Target, a DUF952 domain-containing protein from Halobacteria: MAYIAHILAPADWETFEQTEEYRPASLDEQGFVHCSKLGQIVVVADVAHAHRDEWVLLLLDESRLEAPVRYETNEDGGSSFPHVYGPLTLDAVVDSFDFERDQTGFRLPEGLLNYESVR

Starting binder, a nanobody: EVQLVESGGGLVQPGGSLRLSCAASGFTISRRAMAWFRQAPGKEREFVAESFGPLGIDYGASVVGRFTMSRDDSKNTVYLQMNSLRAEDTAVYYCAAVQYTEYDRRFPYWGQGTLVTVSS

Co-folded model of the target and the binder:
Amino acid sequence: MAYIAHILAPADWETFEQTEEYRPASLDEQGFVHCSKLGQIVVVADVAHAHRDEWVLLLLDESRLEAPVRYETNEDGGSSFPHVYGPLTLDAVVDSFDFERDQTGFRLPEGLLNYESVR
Amino acid sequence: EVQLVESGGGLVQPGGSLRLSCAASGFTISRRAMAWFRQAPGKEREFVAESFGPLGIDYGASVVGRFTMSRDDSKNTVYLQMNSLRAEDTAVYYCAAVQYTEYDRRFPYWGQGTLVTVSS
């Protein structure tokens, strides 16, 4: 069982909760939704999400996603990132967390650590 | 001026161990992703390990279970403990600073490398 994460604006999460489906711009533009392994969340957030202080972090159960998940790297190599080749559906969301930046940067929500189960 | 300086390479017999160090200057490694790569003669550069700062470490498939990456933020240094070395581990090992850009990453800074030779 693998958990992956996605970061989105609170307004987008409200819409996702209502419509039960999430189609970010990357799905149309690149063909997939960008997600992260749990260890990648903070480094991605510090770069890509620092222009706002308040976000929502979604924890997704990969096995509940209908769309294919591919773990891909770029031409430079390094760690792979999970890409979801289709919209996210609400039934794949295991939990959601307020995800905020303070003076020192983003911090993982404490409740997220309850989901680390495999070494 | 940003610099990464690897050290600890050398000649070792199969089954042996080495510990590589990478000292950073010109920036702090705290909260930054850092990586190890290697390049054997005549081969493409290969991913070895990446530390994401406060959370875990990913390893390349060829080294998982044998290599351990660690960091000491107080010394601004990352390490690679290499155990159970094999001839195919012979390579120049490079330290790199990782820069993420919206779910992608680049490696803007590299060290000059340290040679590890595994030979009987």

The site combines a largely hydrophobic target helix, bearing V43, V44 and V47, with a loop running from N74 to S79. The binder's CDR2 and CDR3 contact both, while its CDR1 residue R31 forms a salt bridge with target D46.

No binder here has been made or tested; all structures and binding effects are predictions. Numbering is sequential along each chain, not by an antibody scheme. Each mutation alters the binder, and each mutant is compared with the reference, the best design so far.

## Mutant 1: Y103T/R105Y

Y103T/R105Y, in CDR3, has a neutral predicted influence on binding. Y103 rests against target H34 and V44, whereas threonine only grazes H34. Tyrosine at 105 loses arginine's hydrogen bonds to target T73 and G78 but keeps those to N74, G77 and S79, which may explain the tolerance. Neither mutation is kept.

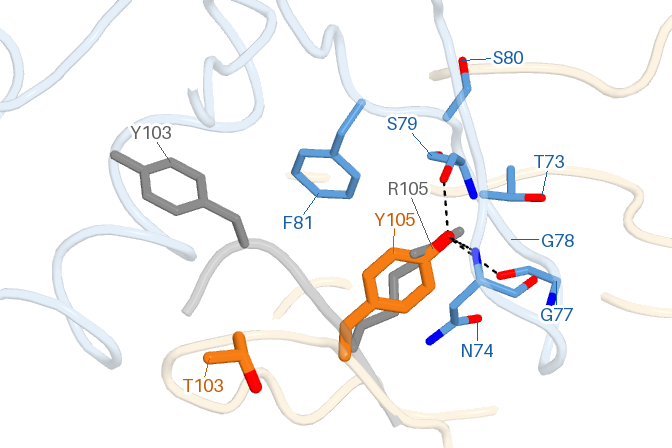
R105Y and Y103T near target T73, N74 and G77 to F81, with old side chains gray, new ones orange and target residues blue. Dashes in these pictures mark polar contacts in a single prediction; some don't hold up in repeat predictions, and the text doesn't count them.

## Mutant 2: F107W

With F107W in CDR3, the binder is expected to bind as before. Phenylalanine lies against target D76 and G77; tryptophan still covers D76 and hydrogen-bonds to the G77 backbone. Binder R45 and R105 each lose a hydrogen bond, perhaps offsetting that gain. F107 stays.

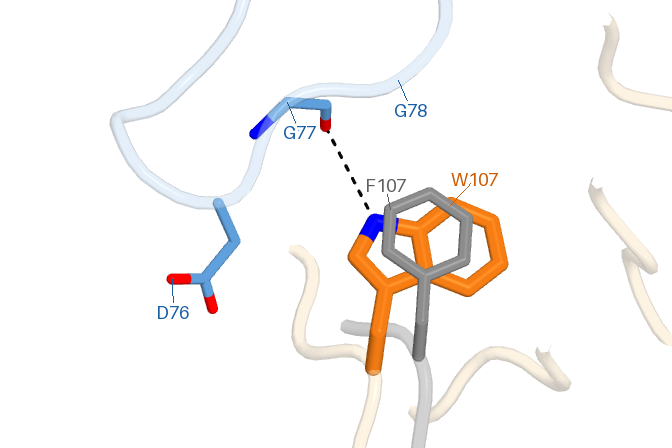
F107W beside target D76, G77 and G78.

## Mutant 3: D104L

In silico, D104L in CDR3 looks like a wash. Aspartate hydrogen-bonds to target N74, while leucine finds no lasting partner, and binder R105 loses its bond to target T73. Both bonds seem dispensable, but nothing is gained, so the reference stands.

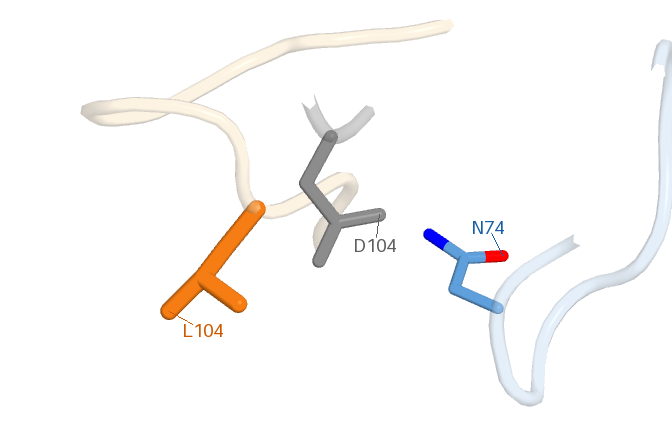
D104L near target N74.

## Mutant 4: D58G

From what the model says, D58G in CDR2 likely diminishes binding greatly. Aspartate forms a salt bridge with target K37 and a hydrogen bond with S79. Glycine can supply neither, and the mutant has no reliable placement on the target. D58 stays, apparently a polar anchor.

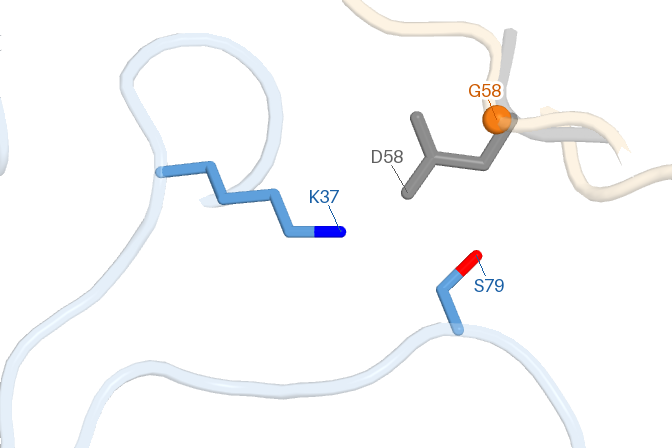
D58G with target K37 and S79.

## Mutant 5: E50T

E50T, in CDR2, is predicted to disfavor binding strongly. Glutamate hydrogen-bonds to both the backbone and side chain of target S79. Threonine is polar too, but probably too short to do the same job. The binding mode becomes uncertain, and E50 is retained.

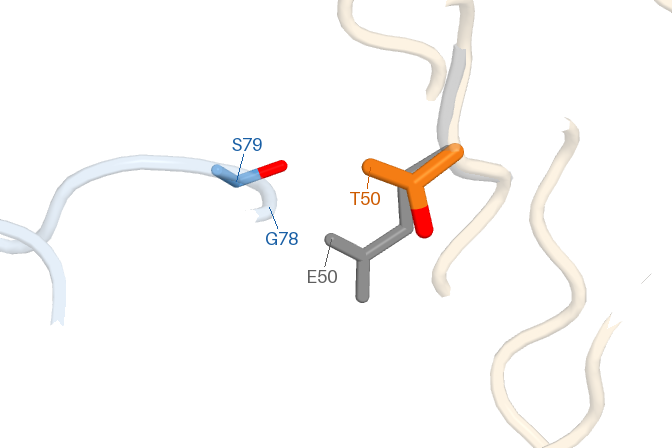
E50T laid onto the earlier design's pose, near target G78 and S79.

## Mutant 6: P54W

Given P54W in CDR2, the binder is expected to bind less readily. Proline has no persistent target contact and the mutant cannot be placed reliably, so contacts do not explain the loss. Proline may shape the loop, or tryptophan may be too bulky. P54 stays.

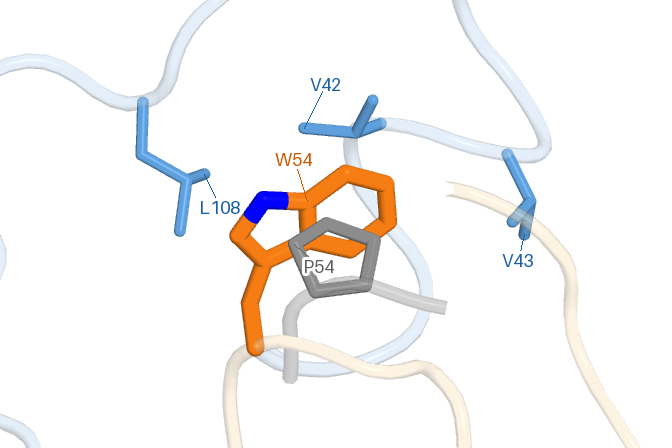
P54W near target V42, V43 and L108.

## Mutant 7: E50I

Computationally, E50I looks like a major downgrade. Isoleucine's side chain cannot replace glutamate's hydrogen bonds to target S79, and again no dependable complex emerges. Together with threonine, this suggests a need for glutamate's reach and carboxylate, though both substitutes also share a branch near the backbone. The reference is unchanged.

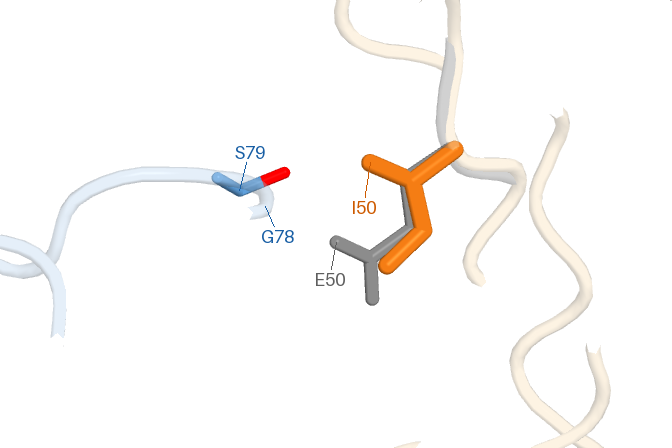
E50I laid onto the earlier design's pose, beside target G78 and S79.

## Mutant 8: E102Y

According to the model, E102Y in CDR3 likely enhances binding. Glutamate touches only target A48, while tyrosine reaches H34 as well. Neighboring binder Y103 gains contact with A48 and a hydrogen bond to target H49, although binder R45 loses its bond to target D76. An aromatic ring plausibly suits this alanine and histidine surface better than a charge does. This mutant becomes the reference.

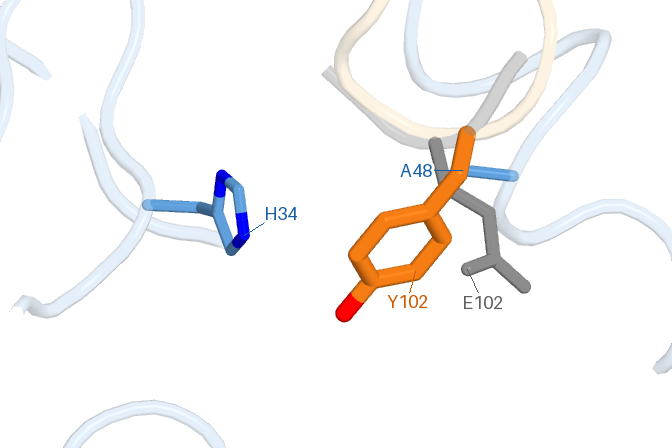
E102Y with target H34 and A48.

## Mutant 9: T101I

T101I, in CDR3, is predicted to favor binding. Threonine only brushes target V47, whereas isoleucine settles against V44, V47 and A48. Covering this hydrophobic helix face probably outweighs the contacts that binder Y100 and Y103 give up. Elsewhere, binder R31 fits closer to target D46 and T104, and framework F37 meets target G77. T101I joins E102Y in the reference.

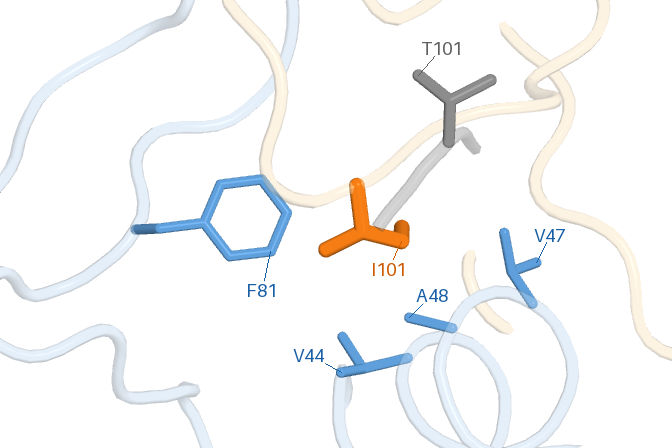
T101I with target V44, V47, A48 and F81.

## Mutant 10: Y103W

Carrying Y103W, the binder is expected to bind less readily. In the current reference, Y103 engages the target through a backbone hydrogen bond to N74. Tryptophan loses that bond and hardly reaches N74, while binder I101 loses contact with target A48. The larger ring may unsettle CDR3, and it is not kept.

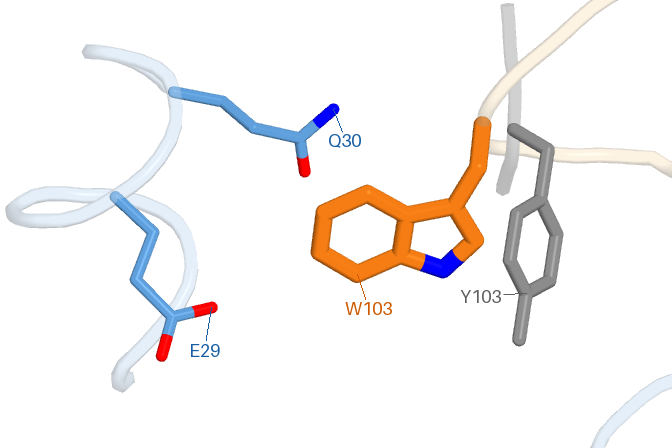
Y103W near target E29 and Q30.

## Mutant 11: F52L

In simulation, F52L in CDR2 looks like a severe downgrade. The phenylalanine now sits among target Q40, V43, S79 and F81, bridging helix and loop. With leucine, the binder has no trustworthy position. Hydrophobicity alone seems insufficient where a broad, flat ring fits, so F52 stays.

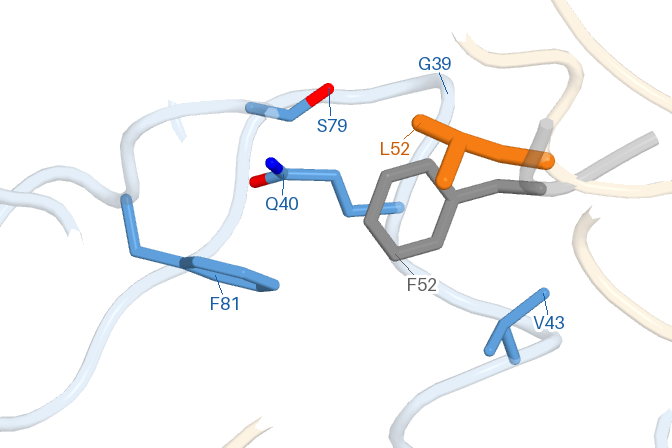
F52L among target G39, Q40, V43, S79 and F81.

## Mutant 12: G56F/Y103V

The model suggests that G56F/Y103V enhances binding. In CDR2, glycine scarcely meets target G39, while phenylalanine lies against it; a target glycine leaves backbone exposed for a side chain to cover. Valine at 103 preserves the backbone hydrogen bond to target N74, which needs no ring. Binder E50 trades one hydrogen bond to target S79 for close packing. Neither mutation can be credited alone, and both enter the reference.

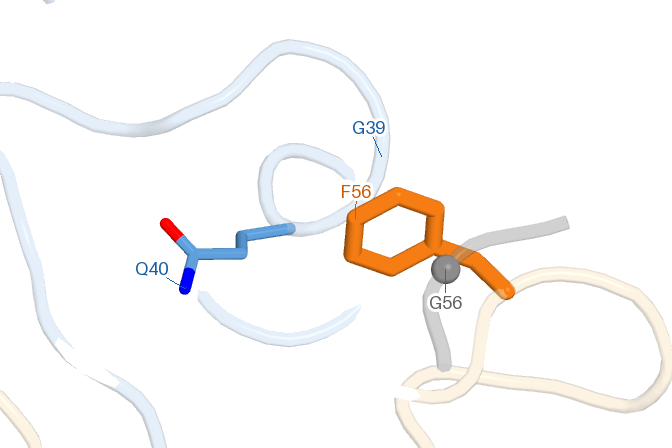
G56F beside target G39 and Q40.

## Mutant 13: D58Q/Y102T

D58Q/Y102T is predicted to disfavor binding heavily. Glutamine hydrogen-bonds to target K37 and S79 but lacks the charge for aspartate's salt bridge. Y102 by now contacts target H34, V44, A48 and H49, hydrogen-bonding to the last, and threonine holds none of these. Binder I101 also loses target V44. Either mutation or both could be responsible, and neither is kept.

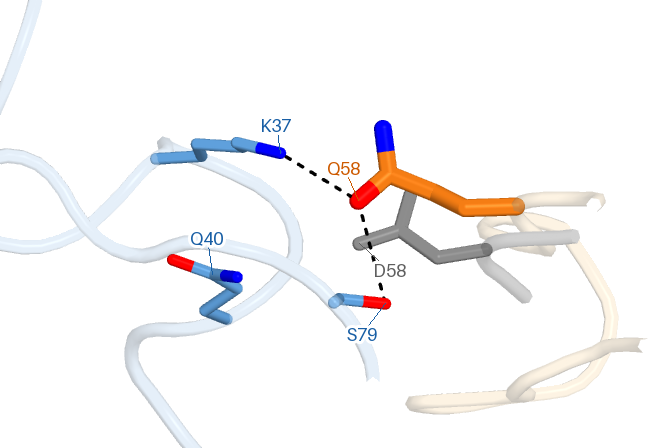
D58Q with target K37, Q40 and S79.

## Mutant 14: F107L

With F107L, the binder is expected to bind far less readily. In this reference, F107 lies against target D76 and G78 and hydrogen-bonds to D76 through its backbone. Leucine maintains none of this, and the binder shifts, with its I101 leaving target V44 and its R31 fitting less closely. Since tryptophan is tolerated earlier, an aromatic ring probably steadies the binder on this loop. F107 stays.

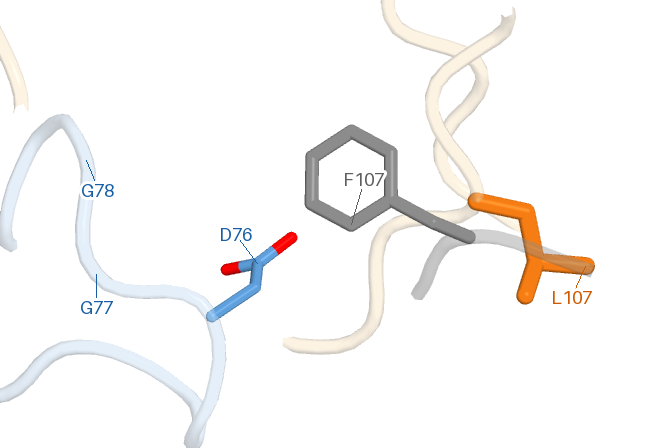
F107L near target D76, G77 and G78.

## Mutant 15: F56L/F107V

Modelled together, F56L/F107V looks like a large downgrade. Leucine at 56 keeps phenylalanine's contact with target G39 and adds K37 and Q40. Valine at 107 loses hold of the target loop, and binder R31 and I101 shed the same contacts as with F107L. That resemblance points toward position 107, though this pair alone cannot settle it. The reference stands.

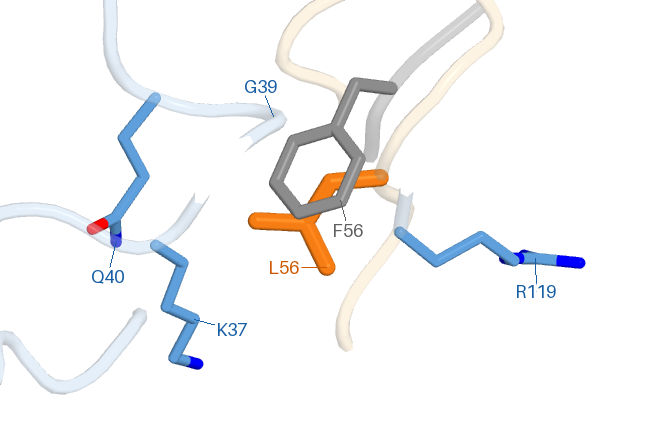
F56L with target K37, G39, Q40 and R119.

## Mutant 16: F56L

From what the model says, F56L alone likely has little effect on binding. Leucine again touches target K37, G39 and Q40, where phenylalanine touches only G39, and binder L55 also reaches G39. Position 56 thus seems not to need a ring, which implicates F107V in the previous loss. With no clear gain, F56 stays.

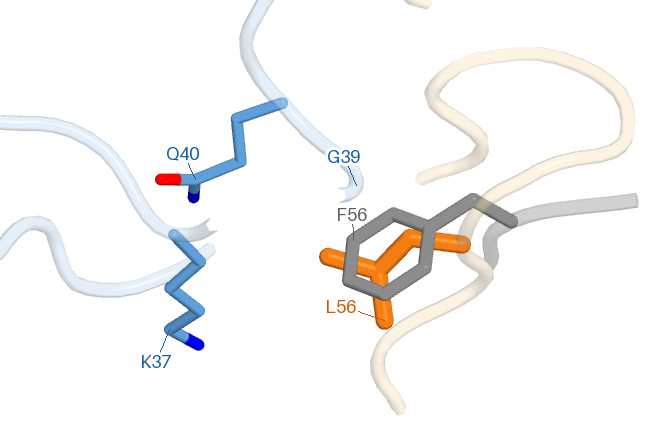
F56L beside target K37, G39 and Q40.

## The resulting design

The best design is mutant 12, carrying G56F/T101I/E102Y/Y103V. Its modelled interface is confident, and it is predicted to bind far better than the starting nanobody.

Final sequence: EVQLVESGGGLVQPGGSLRLSCAASGFTISRRAMAWFRQAPGKEREFVAESFGPLFIDYGASVVGRFTMSRDDSKNTVYLQMNSLRAEDTAVYYCAAVQYIYVDRRFPYWGQGTLVTVSS

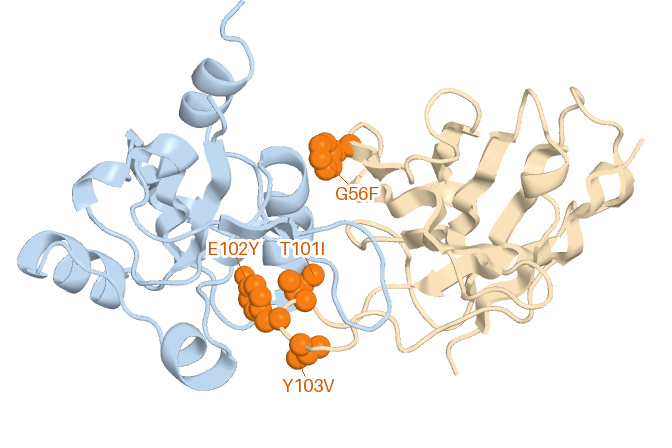
The final complex, with the target pale blue, the binder pale orange and side chains that differ from the start as orange spheres.

## What this target wants

The predictions favor hydrophobic cover for the target helix: isoleucine at binder 101 against target V44, V47 and A48, and tyrosine at 102 extending to H34 and H49. They favor aromatic rings at binder 52, between helix and loop, and at 107, beside target D76 and G78. Phenylalanine or leucine serves at 56, over target G39.

The favored polar anchors are binder E50 at target S79 and binder D58 at target K37 and S79. Binder R31 pairs with target D46 in both the starting and final designs, though it is never mutated. Binder 103 to 105 appear more forgiving, with valine sufficient at 103.

The predictions argue against removing the acids at 50 and 58, replacing the rings at 52 and 107 with aliphatic side chains, and placing tryptophan at 54 or 103.